Substitutions in a nanobody directed at a Flavobacteriales DUF3173 domain protein

The target is a DUF3173 domain-containing protein from Flavobacteriales: MKKTNTYEPIDREIVKQMSIDIQAYLVENNLERVKTKDLMPFLIEKGYFPHDRKKGYPLRQILNDLERSEELSLLPQASPEKLEVEREKDKSKKISTYWYFNPVK

The starting binder is a 122-residue nanobody: EVQLQASGGGLVQAGGSLRLSCAASGSVSRFLTIAWYRQSPGKERELVAKSVVGNINYADSVKGRFTISNDAAKNTVDLQMNSLKPEDTAVYYCNAVPPAGPGLDYLTNRVWGQGTQVTVSS

The predicted pose of the binder on its target:
């Protein structure tokens, strides 16, 4: 009988703590419109991720999970921007999401 | 695969103390969350104490009496329980969310340990 690894939804308490830490970081450094890749060094230092991969992919996985579960409000610093992108493989067009972080008021 | 083992339960008189330990096969200092839960007969499992990326919270019913901490020498997460009451009688469980495994950037499984019985007599 084979074991199945099932992944739980992202822990909401981790996301809430991440929001608190991101907010403080953005305000203390007067930052706005920060990309996921540029937050990764800070989040790694805080202990959220062991390392970066694909320039911010670990954080984008969280954002995608939150968007799918309709819980983006847990990380209100994040704002999606939807852009139409042409695929290299077959020249088809698809909507890609780019994430930017701003302090909340 | 990270494995957890809760231990340290037993019989204690009201007002007494016990220290539970949650031993892990991986380094506990790298866990994203660690939590203690308890379940009394006929009741749902309830949160007792948790640490979320170093932020610690307690259930109101145990605040001021219980303390969660790491023991680096033993590689355990401990729950110190003081001023025990008969209402604290339960099976106590630990769980954790370890860091992402190989090939995963963040998607992590919550891992549960086996429980340990705590019985507080009056």
């Amino acid at each position: 009988m084979k074991k199945t690894n099932t992944y739980e939804p992202i822990d909401r308490e981790i996301v809430k703590q991440m929001s608190i830490d991101i907010q403080a970081y953005l305000v203390e450094n007067n930052l706005e419109r920060v990309k996921t890749k540029d937050l990764m060094p800070f989040l790694i230092e805080k202990g959220y991720f062991p390392h970066d991969r694909k320039k911010g992919y670990p954080l984008r996985q969280i954002l995608n999970d939150l968007e799918r579960s309709e819980e983006l409000s847990l990380l209100p610093q994040a704002s999606p921007e939807k852009l139409e992108v042409e695929r290299e493989k077959d020249k088809s067009k698809k909507i890609s999401t780019y994430w930017y972080f701003n302090p909340v008021k | 695969e990270v494995q957890l083992q809760a231990s340290g339960g037993g019989l204690v008189q009201a007002g007494g103390s016990l220290r539970l330990s949650c031993a892990a096969s991986g380094s506990v200092s790298r866990f994203l969350t660690i939590a203690w839960y308890r379940q009394s007969p006929g009741k749902e499992r309830e949160l007792v104490a948790k640490s979320v990326v170093g932020n610690i919270n307690y259930a109101d019913s145990v605040k001021g009496r219980f303390t969660i901490s790491n023991d680096a020498a033993k590689n355990t997460v401990d729950l110190q329980m003081n001023s025990l009451k008969p209402e604290d009688t339960a099976v106590y469980y630990c769980n954790a969310v370890p860091p992402a495994g190989p090939g995963l950037d963040y998607l992590t499984n919550r891992v549960w340990g086996q429980g340990t019985q705590v019985t507080v007599s009056s």

Numbering runs sequentially along each chain, without an antibody scheme. All structures and binding outcomes here are predictions, with no measurement behind them.

The nanobody's CDR1 and CDR2 loops meet a target helix and a nearby loop. Binder L32, T33 and V52 gather around target I14, while binder L32 and V53 rest against target Y48. Binder K50 pairs with target E13, and binder N55 touches target Q17. In CDR3, D105 and R110 form salt bridges with target R53 and D11, Y106 lies against target I10, F49 and I62, and L107 meets target Y7. Each trial makes substitutions in the best binder so far, called the template.

1. Per the model, G103Q, L104H and Y106I move binding downward from the template. No reliable pose emerges. These CDR3 substitutions enlarge a glycine near target R53, make a noncontacting leucine polar, and remove the ring lying against target I10, F49 and I62. Isoleucine may be too short to span that hydrophobic patch.

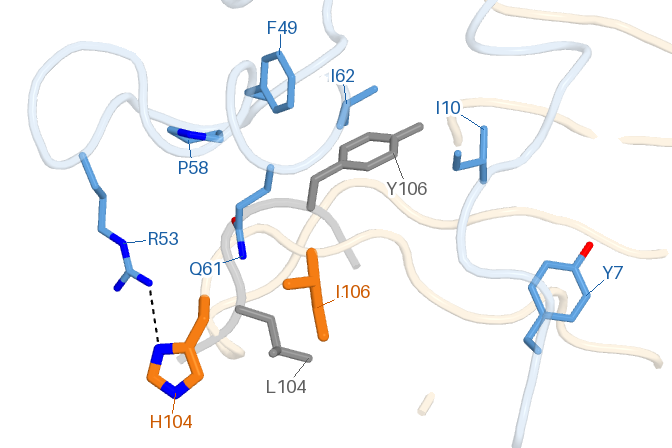
Y106I and L104H near target I10, F49 and I62, with old side chains gray, new ones orange and target residues blue. In every panel, a dashed line is a polar contact in that particular model; the text goes by what most predictions agree on, which may be fewer bonds.

2. According to the prediction, the V52A, N109G, R110N variant binds worse than the template. Its placement is uncertain. Alanine offers less surface to target E13 and I14, glycine removes a side chain that grazed target Y7, and neutral asparagine cannot replace the salt bridge to target D11. Any of these could contribute.

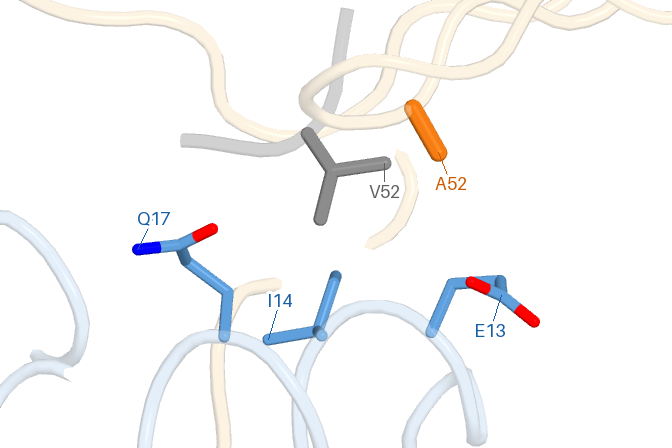
V52A beside target E13, I14 and Q17.

3. L104N, Y106K and T108I within CDR3 disfavor predicted binding. The variant has no dependable pose. Binder L104 and T108 made little or no contact, so suspicion falls on lysine 106, which brings a charge where tyrosine covered nonpolar target side chains.

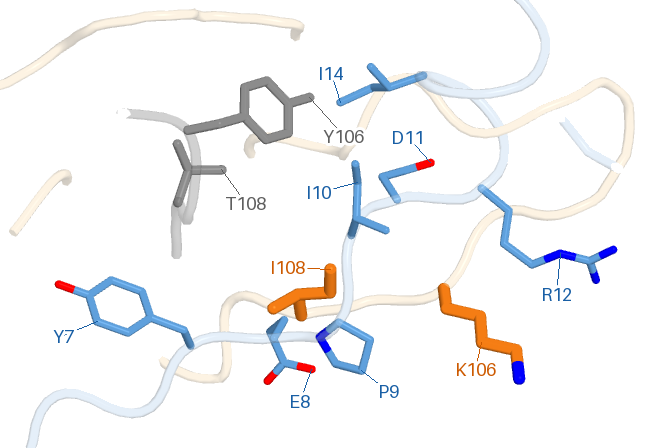
Y106K and T108I near target E8 and I10, overlaid on the template's pose.

4. Model output for L32I, Y106K and L107R: impaired binding. The complex is again poorly defined. Both CDR3 substitutions exchange hydrophobic contacts, including the one with target Y7, for positive charges. In CDR1, isoleucine shifts the branch point of the side chain touching target I14 and Y48, so shape may matter too.

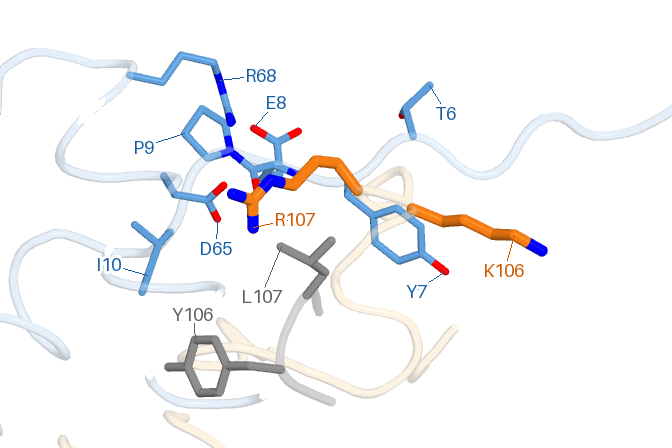
Y106K and L107R near target Y7, I10 and D65, overlaid on the template's pose.

5. The L32Y, N55T, G103F variant's predicted affinity is lower than the template's. The model cannot place it with confidence. Rings may crowd the space binder L32 fills beside target I14 and Y48, or the turn at binder G103. Threonine also removes the amide next to target Q17.

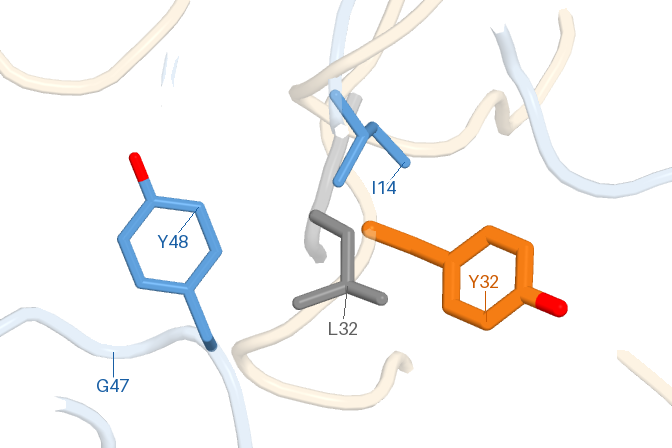
L32Y beside target I14, G47 and Y48, overlaid on the template's pose.

6. With V52I, A100G and N109Q, modelled binding moves upward. Isoleucine keeps valine's contacts with target E13 and I14 and reaches Q17. Glutamine, longer than the asparagine it replaces, lies against target Y7 and hydrogen-bonds to it, while position 100 stays out of contact. The pose shifts, and binder Y106 trades side-chain contact with target I10 for a backbone hydrogen bond. Added reach plausibly helps, and this variant becomes the template.

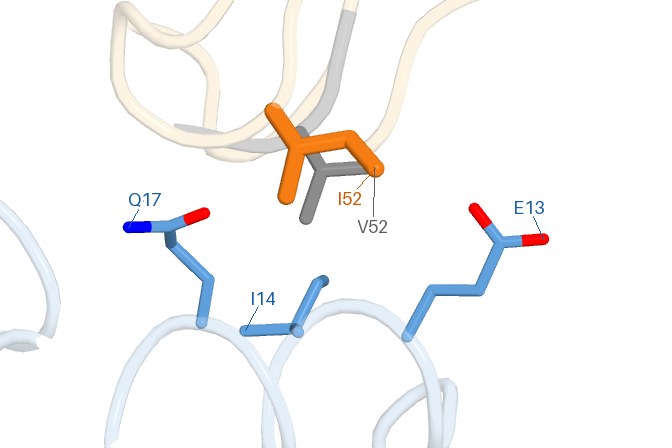
V52I beside target E13, I14 and Q17.

7. The D105Y, Y106G variant is predicted to bind worse than the template. No trustworthy pose remains. Tyrosine 105 cannot supply aspartate's salt bridge to target R53, and glycine 106 has no side chain to cover target Q61, I62 and D65. Moving the ring one place along evidently does not compensate.

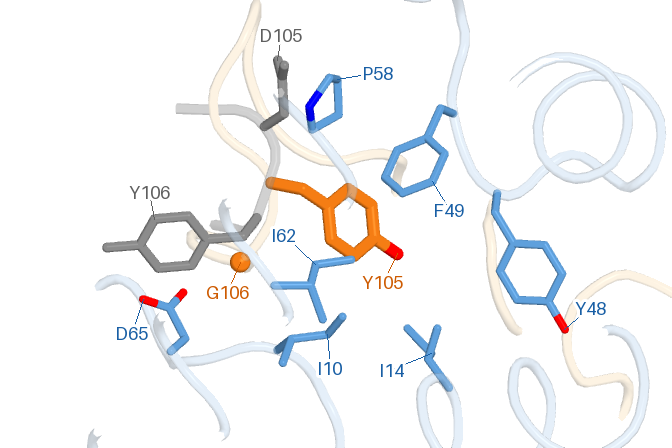
Y106G and D105Y near target F49, P58 and I62.

8. R30E and L104Y together disfavor binding in the model. The binder's position becomes uncertain. Binder R30 only grazed target E45 and G47, and binder L104 only brushed target Q61. The charge reversal might bring repulsion from target E45, but such faint contacts explain little.

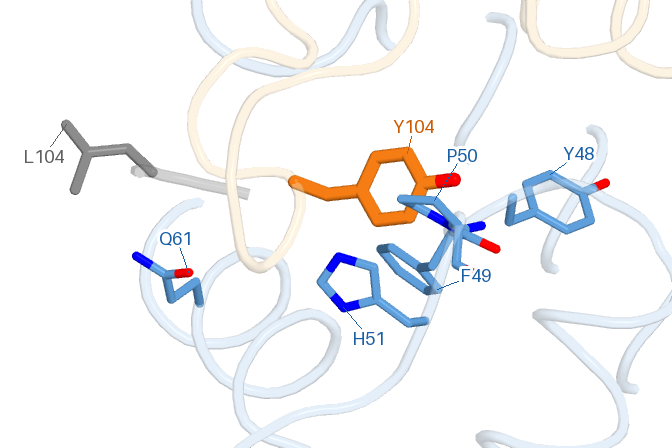
L104Y near target P50, H51 and Q61, overlaid on the template's pose.

9. Model output for G101M, L104G and R110K: weaker binding. Neither methionine 101 nor glycine 104 holds a steady contact. Lysine keeps arginine's charge but only skims target D11, losing the salt bridge, and binder Y106 loses its backbone bond to target I10. These polar losses may account for the decline.

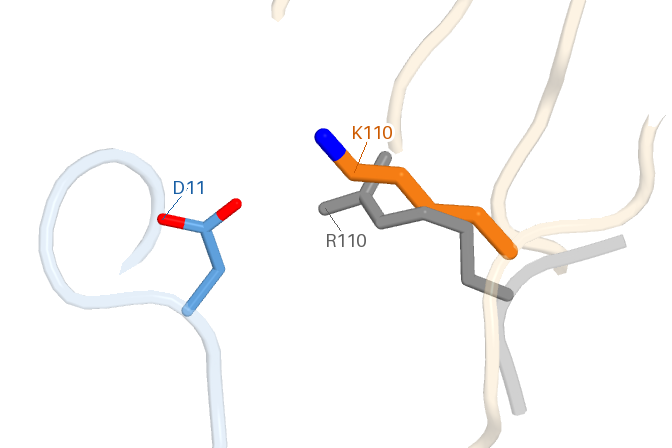
R110K beside target D11.

10. For V53I with L107I, computed affinity is far lower than the template's. The pose is unresolved. Binder V53 rested on target Y48, and binder L107 on target E8 and P9. Both replacements stay hydrophobic, which suggests that at least one site is sensitive to size or branching.

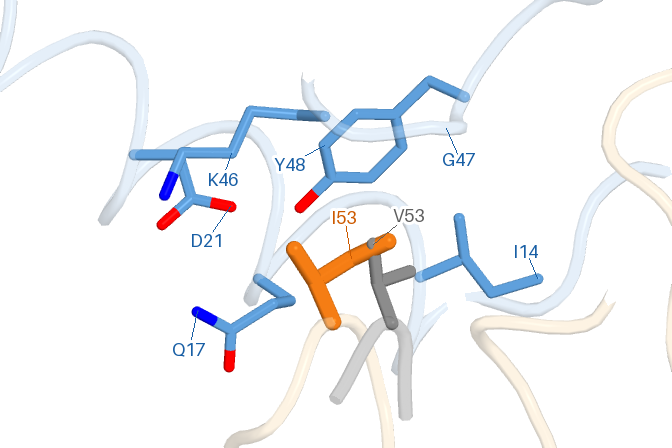
V53I near target K46, G47 and Y48.

11. Per the model, I52V, P98L and G100A move binding sharply upward. Valine retains contact with target E13, I14 and Q17, and the restored alanine meets target Y7, which glycine did not. Leucine 98, like the proline before it, makes no steady contact, though it may free the backbone of CDR3. Binder N55 gains a hydrogen bond to target Q17, and binder L104 and D105 reach target Y7 and P50, while binder Y106 leaves target I10, I62 and D65. A resettled loop is a plausible cause, and all three substitutions enter the template.

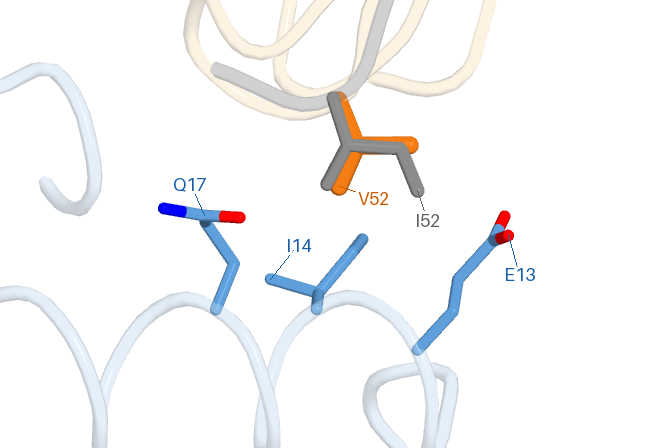
I52V beside target E13, I14 and Q17.

12. According to the prediction, the V53T, P99Q, L107Y variant binds far worse than the template. Threonine still touches target Y48, and tyrosine adds target P9 to leucine's contacts, but glutamine loosens proline's hold on target P50. Hydrogen bonds from binder N55 to target Q17 and binder G103 to target R53 vanish. New contacts near the target's N-terminus apparently fail to repay these losses.

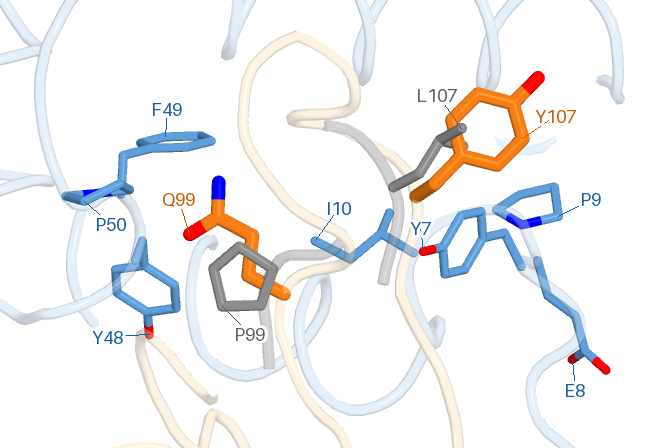
L107Y and P99Q near target Y7, P9 and P50.

13. S29A in CDR1 and V53L in CDR2 disfavor predicted binding. Position 29 makes no steady contact either way. Leucine keeps valine's contact with target Y48, but binder V52 and N55 no longer nestle against target Q17. The larger side chain may nudge CDR2 away from the helix.

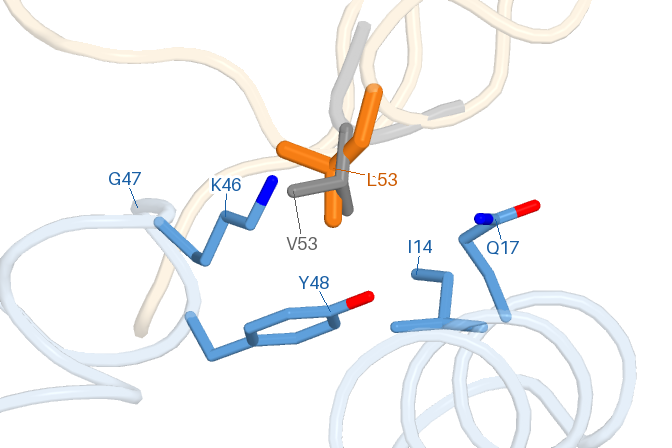
V53L near target Q17, G47 and Y48.

14. Model output for R30E, V52P and L107P: greatly impaired binding. No credible pose is found. Glutamate replaces an arginine now resting on target G47. The prolines replace residues touching the target's E13 to Q17 stretch and its Y7 and E8, and their rigid backbones could distort both CDR2 and CDR3.

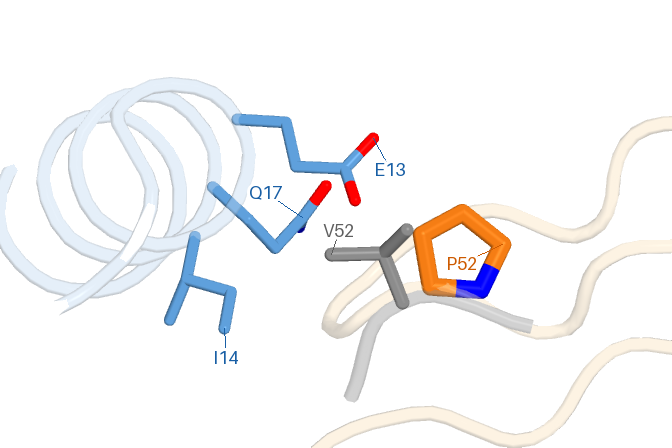
V52P beside target E13, I14 and Q17, overlaid on the template's pose.

15. The L32R, A100F, L104I variant's expected affinity is far below the template's. Its placement is unreliable. Arginine brings a charge to the hydrophobic site at target I14 and Y48. The other substitutions alter side chains touching target Y7, where phenylalanine may not fit in alanine's space.

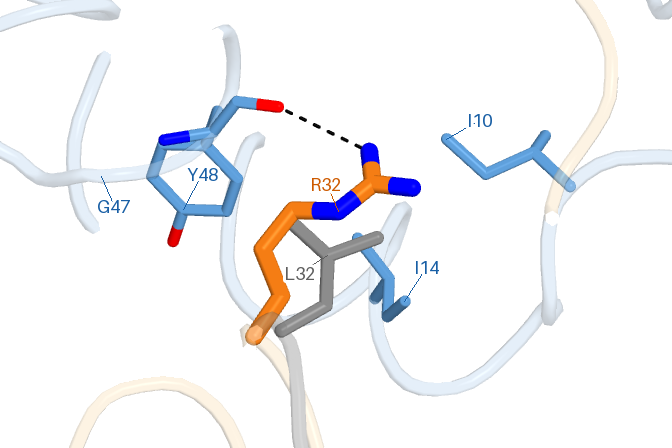
L32R near target I10, I14 and Y48.

16. With N55S, D105S and Y106F, modelled binding moves neither appreciably up nor down. The shorter serine 55 loses the hydrogen bond to target Q17, and serine 105 loses the salt bridge to target R53. Phenylalanine keeps tyrosine's contacts with target Y57, P58 and Q61 and adds I62. Either the lost bonds contribute little or the ring offsets them. The template is unchanged.

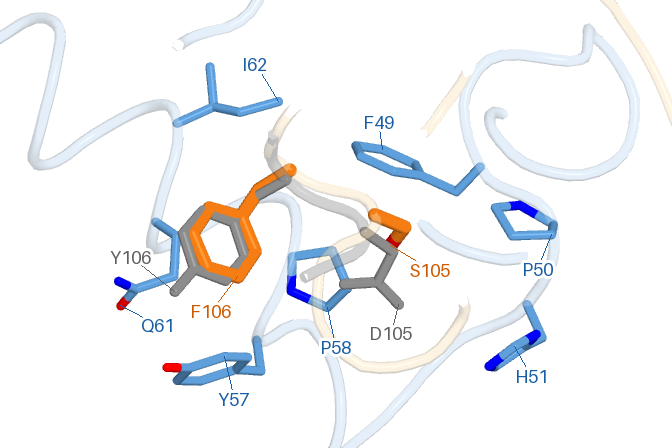
Y106F and D105S near target P50, Y57, P58 and I62.

17. The V52I, L104G variant is predicted to bind better than the template. Isoleucine covers the same target residues as valine, E13, I14 and Q17. Glycine gives up leucine's contact with target Y7 and sits lightly beside P50 and H51. Binder G103 moves its backbone hydrogen bond from target R53 to H51, binder D105 also bonds to H51, and binder V53 gains target G47. Glycine's flexibility may permit this fit, although L104G brought no net gain with different partners in trial 9. Both substitutions join the template.

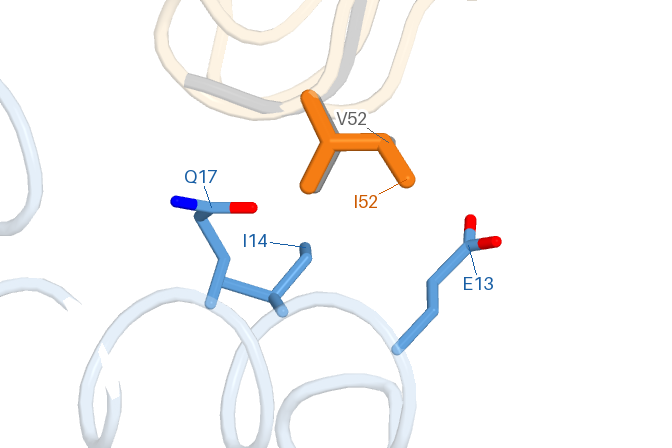
V52I next to target E13, I14 and Q17.

18. T33R, A100Y and R110K strongly disfavor binding in the model. Arginine 33 trades threonine's contact with target I14 for a salt bridge to target E13, and lysine 110 pairs with target E8 as well as D11. Tyrosine 100 loses alanine's contact with target Y7. The pose shifts, and the hydrogen bonds to target H51 disappear. Extra salt bridges apparently cannot make up for the disturbed fit.

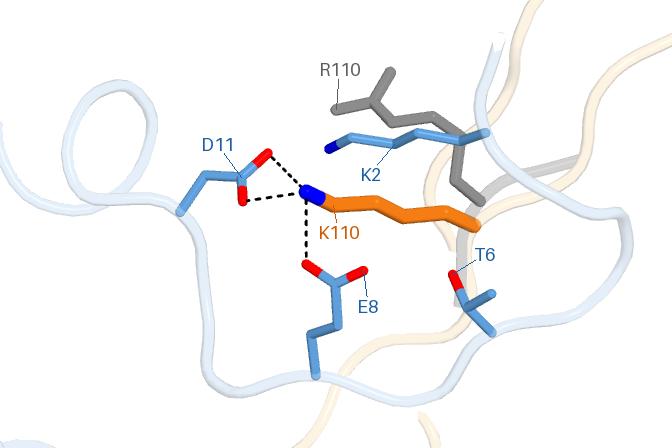
R110K near target T6, E8 and D11.

The best design is that of trial 17, which has a confidently modelled interface and is predicted to bind far better than the start. It carries V52I, P98L, L104G and N109Q: EVQLQASGGGLVQAGGSLRLSCAASGSVSRFLTIAWYRQSPGKERELVAKSIVGNINYADSVKGRFTISNDAAKNTVDLQMNSLKPEDTAVYYCNAVLPAGPGGDYLTQRVWGQGTQVTVSS

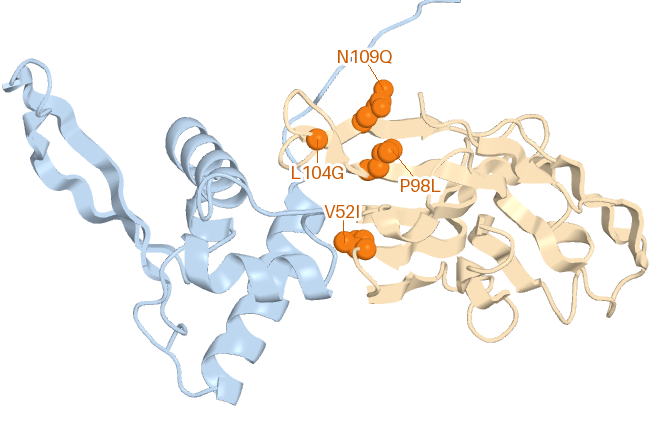
The final complex, with the target pale blue, the binder pale orange and side chains that differ from the start as orange spheres.

Since no substitution was tested alone, preferences at single positions are inferences. Around target I14 and Y48, the predictions favor compact, largely nonpolar binder side chains: leucine at 32, threonine at 33, valine or isoleucine at 52, and valine at 53. Every variant altering 32 or 53 fares worse, even with conservative replacements. Binder K50 and R110 supply positive charges for target E13 and D11.

In CDR3, the predictions favor an aromatic ring at 106, tyrosine or possibly phenylalanine, against target P58, Q61 and I62. Target Y7 is best served by binder A100, L107 and Q109. Leucine at 98 and glycine at 104 accompany a loop that hydrogen-bonds to target H51 through binder G103 and D105, though the aspartate may be replaceable. The predictions weigh against charges at 32, 106 or 107, large rings at 100, prolines at 52 or 107, and added contacts that come at the expense of the existing fit.